# Mutating a minibinder against ATP synthase subunit delta

The target is the delta subunit of ATP synthase from Oribacterium, or possibly one domain of it. The binding site lies across its helices, where leucines and aromatic side chains sit alongside polar and charged residues.

Target sequence: MNKASSLYGKSLYDLAKEEHLEKEILEEMSCVKTLLEENPEYYSLLAEPSIPKKERLSLLDQAFATELQPYLLNFLKLLLEKGLVRGFKESYKTYKALYQEDQGIAEALVTSAVPLQEEQKSALIEKLQKLCAKTIILSEKIDPKVLGGLKVEVAGKTLDGTVSARLKEIRKTVNEVVL

Starting minibinder, 63 residues: MDLSDLTPDELSLLKRILIRFFRNGGDARPTEDDIRDIRAFLSSKPPSFQRKYEIIFRIILGP

In silico complex, binder last:
């Protein structure tokens, strides 16, 4: 299931890129993801095999037909027809990763024992952008138990072990930010 | 990751089918050319490969 859902996401991205709609479709997929997460009963109806596909397709149209780019609406209909609607999140993750790679964007998660000041966040972003040669979107997580006071992950991988000197430099930069 | 065993041409065939539906809508049926190409693709693979990826192609082609 996940392999088919990833192929669907990559294929939608290839179409979107050909048509120059990659950002617009990503934003719409994010809205769909949120709607499905906030409305689990609706999502369950779309996935319910005992409901005829024609009626489940009508439920998609009622929610989305005037709100989505037609390529994305057709993508959702095909997921429904093939019994893959529960795979939407995997397709979204695949599409988003491809978009971010093409735009030179990486997501970073910083875990710290205490909240970082805004100047510390800005300094961390600037340092990560230099290290990765990418635009960084930073998220913050607070965990008082974090060893070393700071943990940084970029694209899901921890900056540690193989980049120890770089990690120490990042921590020093964050700690030296003064208001 | 199982898709990593497919050649670029094989992966392109699968994507072509999906993209045509996304672009045009309607029923989810492949064209006669697509069905011919998919059958040729499947028949060119050893039986162990065909079984391993049969679920992927059934999902795309339908029963």
């Amino acid at each position: 299931m996940n392999k088919a859902s990833s192929l669907y996401g990559k294929s939608l991205y290839d179409l979107a890129k050909e048509e120059h709609l990659e950002k617009e479709i990503l934003e719409e997929m994010s809205c769909v993801k949120t709607l499905l997460e906030e409305n689990p009963e609706y999502y369950s109806l779309l996935a319910e095999p005992s409901i005829p596909k024609k009626e489940r397709l009508s439920l998609l149209d009622q929610a989305f037909a005037t709100e989505l780019q037609p390529y994305l609406l057709n993508f959702l209909k095909l997921l429904l027809e093939k019994g893959l609607v529960r795979g939407f999140k995997e397709s979204y993750k695949t599409y988003k990763a491809l978009y971010q790679e093409d735009q030179g964007i990486a997501e970073a998660l910083v875990t710290s024992a205490v909240p970082l000041q805004e100047e510390q966040k800005s300094a961390l972003i600037e340092k990560l952008q230099k290290l990765c040669a990418k635009t960084i979107i930073l998220s913050e997580k607070i965990d008082p138990k974090v060893l070393g006071g700071l943990k940084v992950e970029v694209a899901g991988k921890t900056l540690d072990g193989t980049v120890s000197a770089r990690l120490k430099e990042i921590r020093k930069t964050v700690n030296e930010v003064v208001l | 990751m199982d898709l990593s065993d497919l050649t670029p041409d094989e992966l392109s065939l699968l994507k072509r089918i999906l993209i045509r539906f996304f672009r045009n809508g309607g029923d989810a049926r492949p064209t006669e050319d697509d069905i011919r190409d998919i059958r040729a693709f499947l028949s060119s693979k050893p039986p162990s490969f065909q079984r391993k990826y049969e679920i992927i192609f059934r999902i795309i082609l339908g029963p």

All structures and outcomes here come from computation, not from experiment.

At the start, the binder's first helix makes most of the contacts. Its Leu14, Leu18, Ile19, Phe21 and Phe22 cover a largely nonpolar surface that includes target Leu7, Tyr8, Leu12, Leu15, Phe75 and Leu78. Salt bridges join binder Asp2 to target Lys3, binder Lys15 to target Asp14, and binder Arg23 to target Glu18 and Glu19. Every mutation is in the binder, and each mutant is built from and compared with the template, meaning the best design so far.

Mutant 1. The predicted interface for Leu3Phe with Ile56Leu is about as good as the template's. In the binder's opening loop, Leu3 rests against target Leu7, while the larger phenylalanine also reaches target Lys3 and Ala4. In the third helix, Ile56 has no consistent partner, whereas leucine meets target Ala4. The added contacts bring no clear benefit, so neither mutation is kept.

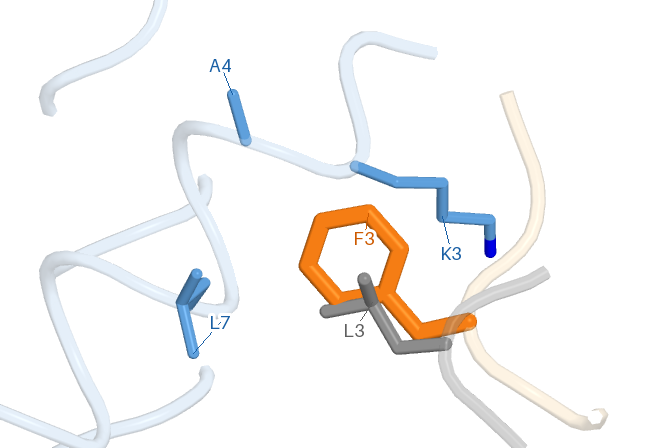
Leu3Phe beside target Lys3, Ala4 and Leu7, with the old side chain in gray, the new one in orange and target residues in blue. Only one of the repeated predictions is pictured each time, with dashes for its possible hydrogen bonds; the text follows the consensus of the predictions, so the two can differ.

Mutant 2. For Leu18Phe, Arg23Lys and Ile60Phe, predicted affinity is severely compromised. In the template, binder Leu18 sits against target Leu7, Tyr8 and Ser11, binder Arg23 supplements its salt bridges by lying along target Leu15 and Tyr71, and Ile60 in the third helix only grazes the target. The mutant cannot be placed reliably, so its contacts are unknown. Crowding by the rings or lysine's shorter reach could be responsible, and the template stands.

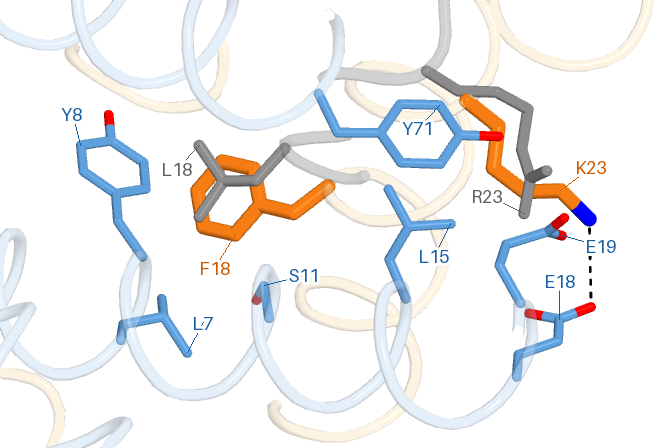
Arg23Lys and Leu18Phe with target Leu7, Tyr8, Ser11, Leu15, Glu18, Glu19 and Tyr71.

Mutant 3. With Leu18His, Arg23Ile, Ala28Asn and Gly62Gln, modelled binding deteriorates sharply. Binder Ala28 and Gly62 are loop residues at the fringe of the interface, so suspicion falls on the first helix: histidine brings polarity to a packed position, and isoleucine cannot form arginine's salt bridges. No dependable complex emerges to support either idea, and the mutant is dropped.

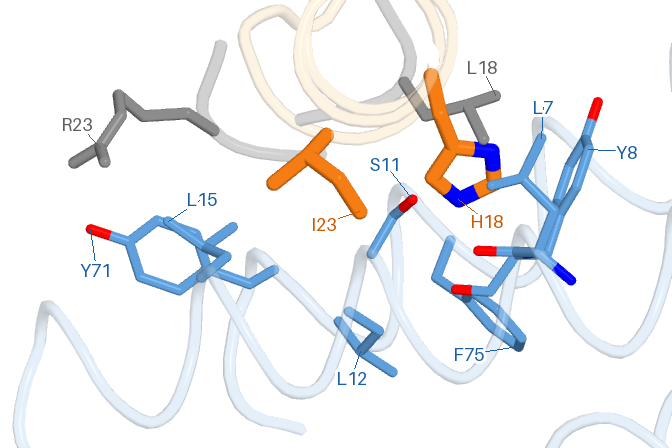
Arg23Ile and Leu18His, laid onto the template's pose, with target Leu7, Tyr8, Ser11, Leu12, Leu15, Tyr71 and Phe75.

Mutant 4. The computed interface for Asp2Gly, Leu3Lys, Lys15Arg and Ile56Val is likely worse than the template's. The binder loses the aspartate that pairs with target Lys3, and a positive charge replaces the leucine that touches target Leu7. This may turn attraction into repulsion, but the mutant's placement is uncertain and the mutations cannot be judged separately. None is kept.

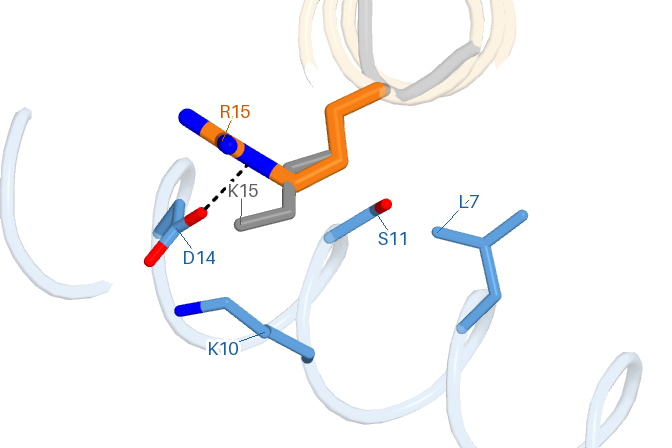
Lys15Arg with target Leu7, Lys10, Ser11 and Asp14.

Mutant 5. For Leu3Phe alone, predicted affinity is essentially unaltered. The ring again extends the contact from target Leu7 to target Lys3 and Ala4. This loop position seems to accept either hydrophobic side chain, and the template keeps its leucine.

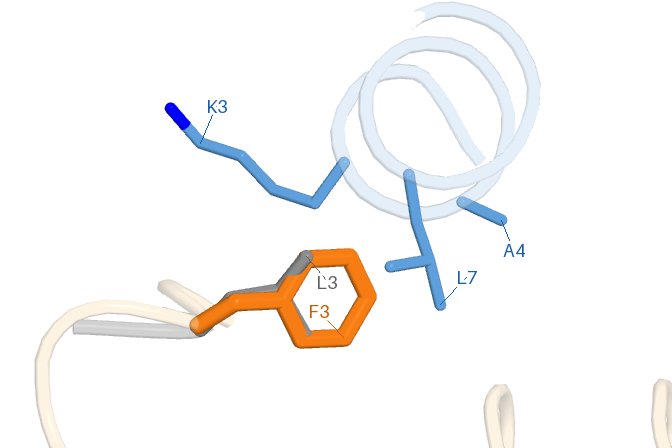
Leu3Phe with target Lys3, Ala4 and Leu7.

Mutant 6. With Leu18Val and Asp27Gly, binding is predicted to deteriorate. Valine is shorter than the leucine that meets target Leu7, Tyr8 and Ser11. Binder Asp27 has no regular target partner, though glycine could make its loop more flexible. The bound arrangement is too uncertain to show what changes, and the pair is set aside.

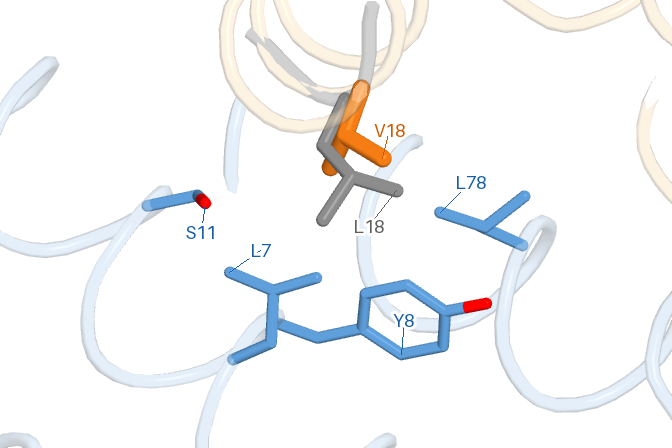
Leu18Val with target Leu7, Tyr8, Ser11 and Leu78.

Mutant 7. The modelled interface for Gly25Leu is likely far worse than the template's. Binder Gly25, in the loop after the first helix, only brushes target Asn74, and the mutant yields no trustworthy complex, so contacts do not explain the loss. Glycine fits tight spaces and adopts backbone angles that other residues resist, and either property may matter here. It stays.

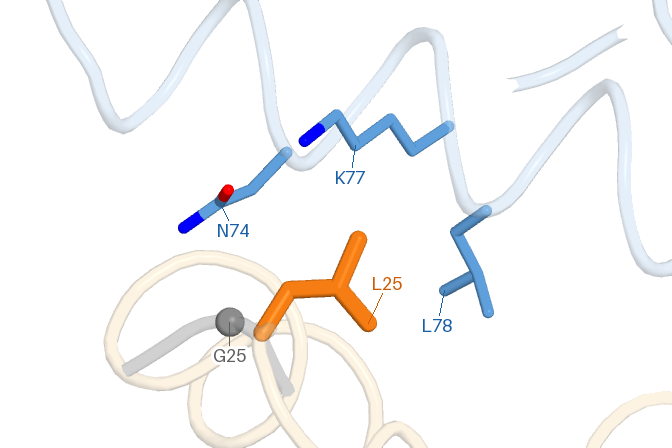
Gly25Leu with target Asn74, Lys77 and Leu78.

Mutant 8. For Leu18Val alone, expected affinity is about the same. Valine keeps target Tyr8 but trades target Leu7 and Ser11 for Leu78. Elsewhere, binder Tyr53 and Ile56 pick up target Lys3 and Ala4 respectively, while binder Arg23 stops leaning on target Tyr71. These shifts may cancel, and the template is unchanged. The loss in mutant 6 therefore seems to involve Asp27Gly, by itself or together with the valine.

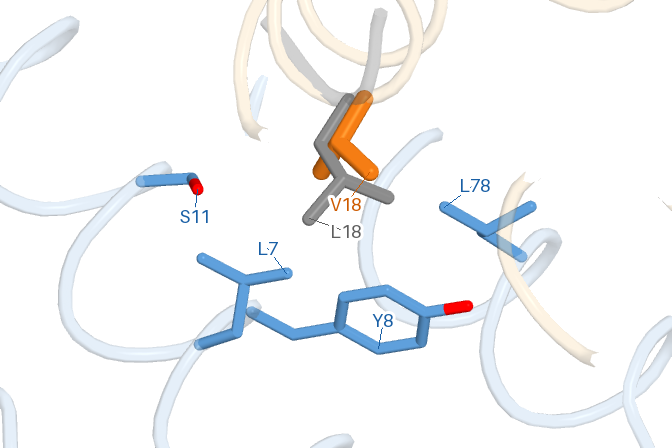
Leu18Val among target Leu7, Tyr8, Ser11 and Leu78.

Mutant 9. With Leu3Phe, Phe21Leu, Phe22Ile and Ile60Val, predicted binding improves. At binder position 22, isoleucine gives up target Tyr8 and Leu78 for Leu15 and Tyr71, while retaining target Ser11, Leu12, Phe75 and the backbone hydrogen bond to Asn74. Binder Leu21 holds target Leu78 but loses the ring's contact with Asn74. Binder Phe3 meets target Ser6 as well as Leu7, and binder Val60 remains peripheral. Aliphatic side chains may seat the first helix better, although no mutation can be credited alone. All four enter the template.

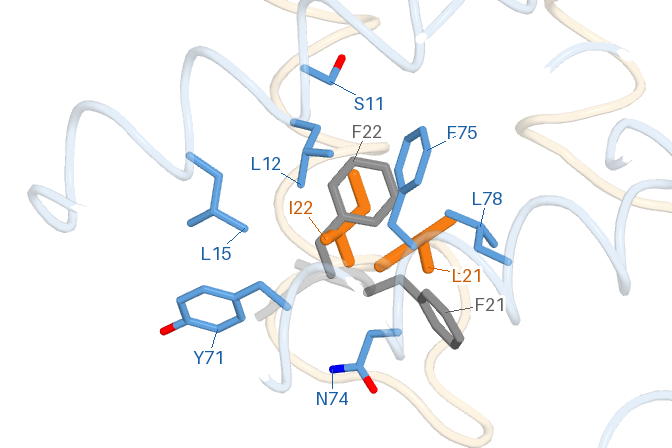
Phe22Ile and Phe21Leu with target Ser11, Leu12, Leu15, Tyr71, Asn74, Phe75 and Leu78.

Mutant 10. The predicted interface for Phe3Trp, Leu21Trp, Ile22Tyr and Arg29Glu is far worse than the template's. Binder Phe3, Leu21 and Ile22 already lie against the target, whereas loop residue Arg29 makes no lasting contact. Larger rings plausibly overfill the interface, and tyrosine may push a hydroxyl toward target Leu12 and Phe75. Without a reliable structure this remains inference, and the mutant is discarded.

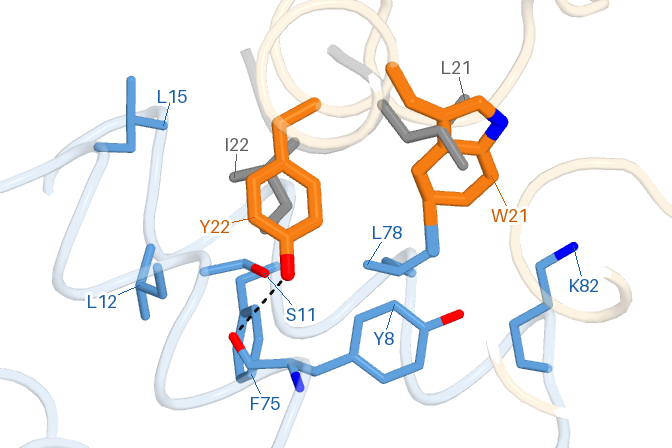
Ile22Tyr and Leu21Trp with target Tyr8, Ser11, Leu12, Leu15, Phe75, Leu78 and Lys82.

Mutant 11. For Ile22Val, computed affinity is compromised. Valine preserves the contacts with target Leu15, Tyr71 and Phe75 and the backbone hydrogen bond to Asn74, but no longer reaches target Ser11 or Leu12. Being one carbon smaller, it probably leaves this hydrophobic pocket underfilled. Isoleucine is retained.

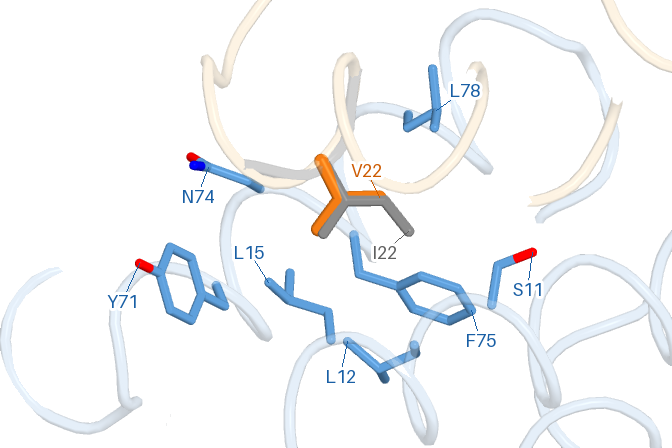
Ile22Val with target Ser11, Leu12, Leu15, Tyr71, Asn74, Phe75 and Leu78.

Mutant 12. With Arg23Glu and Arg29Tyr, binding is expected to deteriorate greatly. Binder Arg23 pairs with target Glu18 and Glu19, so glutamate would put a negative charge beside two others. Repulsion is the likelier explanation, since binder Arg29 has no stable target contact, but the mutations are not separated and the new contacts cannot be established. The template stands.

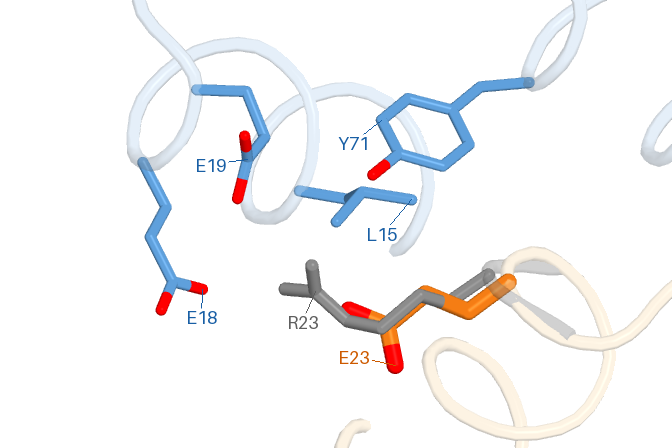
Arg23Glu with target Leu15, Glu18, Glu19 and Tyr71.

Mutant 13. The modelled interface for Leu18Val with Ile56Leu is likely better than the template's. Valine now keeps all of leucine's partners, target Leu7, Tyr8 and Ser11. Binder Leu56 settles against target Ala4 and Leu7, where isoleucine only skimmed Lys3 and Leu7. Binder Arg23 gains a hydrogen bond to target Tyr71, binder Tyr53 meets target Lys3, and binder Lys15 is no longer close to the like charge of target Lys10. Binder Ile22 and Ile59 lose target Ser11 and Tyr8 respectively. Both mutations appeared earlier without benefit, so their value may depend on each other or on the changes from mutant 9. Both are carried forward.

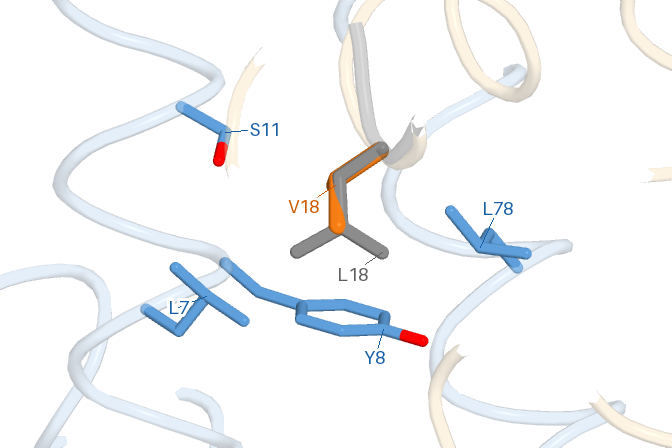
Leu18Val alongside target Leu7, Tyr8, Ser11 and Leu78.

Mutant 14. For Met1Asp, predicted affinity is improved. At the binder's N-terminus, methionine makes only glancing contact with target Ser6, Lys10 and Glu90, and aspartate only with Lys10, so the contacts explain little. A negative charge may suit the nearby target lysines, although no salt bridge appears. Asp1 joins the template.

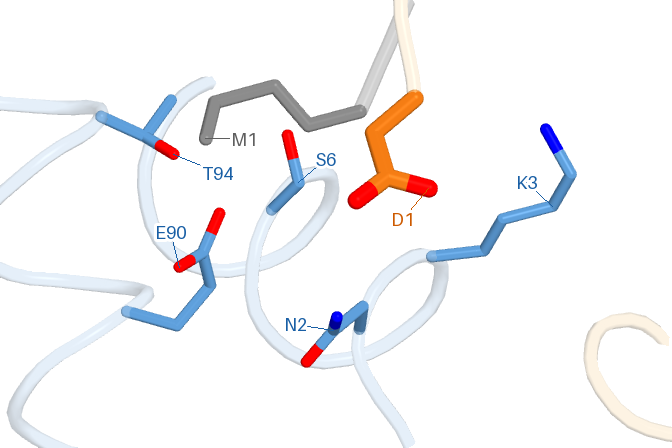
Met1Asp with target Asn2, Lys3, Ser6, Glu90 and Thr94.

Mutant 15. With Gly26Pro, Asp27Gly and Gly62Ser, computed binding improves. Binder Gly26 only grazed target Glu81, whereas proline rests on target Lys77. Binder position 27, previously unengaged, makes a backbone hydrogen bond to target Glu81, and position 62 turns a faint contact with target Lys82 into another. Rigid proline beside flexible glycine may shape the loop to fit, which could explain the contrast with mutant 6, but the individual contributions are unknown. All three are kept.

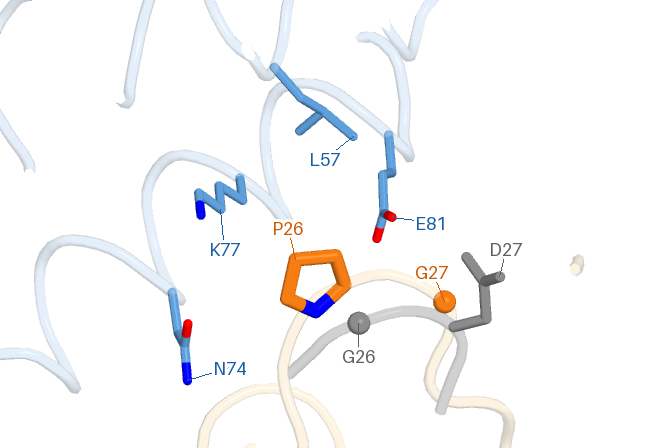
Gly26Pro and Asp27Gly with target Leu57, Asn74, Lys77 and Glu81.

The best design overall is mutant 15, which is predicted to bind far better than the start and has a confidently modelled interface. It carries Met1Asp, Leu3Phe, Leu18Val, Phe21Leu, Phe22Ile, Gly26Pro, Asp27Gly, Ile56Leu, Ile60Val and Gly62Ser.

Final sequence: DDFSDLTPDELSLLKRIVIRLIRNGPGARPTEDDIRDIRAFLSSKPPSFQRKYEILFRIVLSP

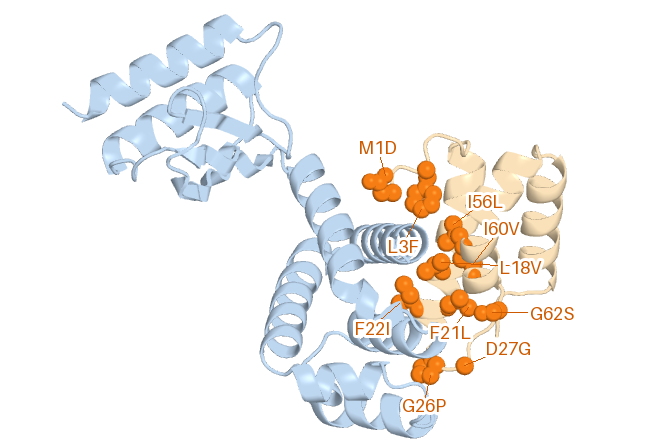
The whole final complex, with the target in pale blue, the binder in pale orange and side chains that differ from the start as orange spheres.

Against this target, the predictions favor a first helix with an aliphatic face. Binder Leu14, Val18, Ile19, Leu21 and Ile22 cover the target's leucines and aromatics, with isoleucine preferred over valine at position 22. Positive side chains border that face: binder Lys15 pairs with target Asp14, and binder Arg23 with target Glu18 and Glu19.

Around this core, the favored design has hydrophobic residues at binder positions 3, 56 and 59, near target Ala4 and Leu7, and an aspartate at position 1. Its loops engage target Lys77, Glu81 and Lys82 through proline packing and backbone hydrogen bonds.

The predictions argue directly against leucine in place of binder Gly25. On the weaker evidence of combined mutations, they also discourage rings at position 18, tryptophan at 21 with tyrosine at 22, replacing Arg23, and making the binder's opening loop more positive.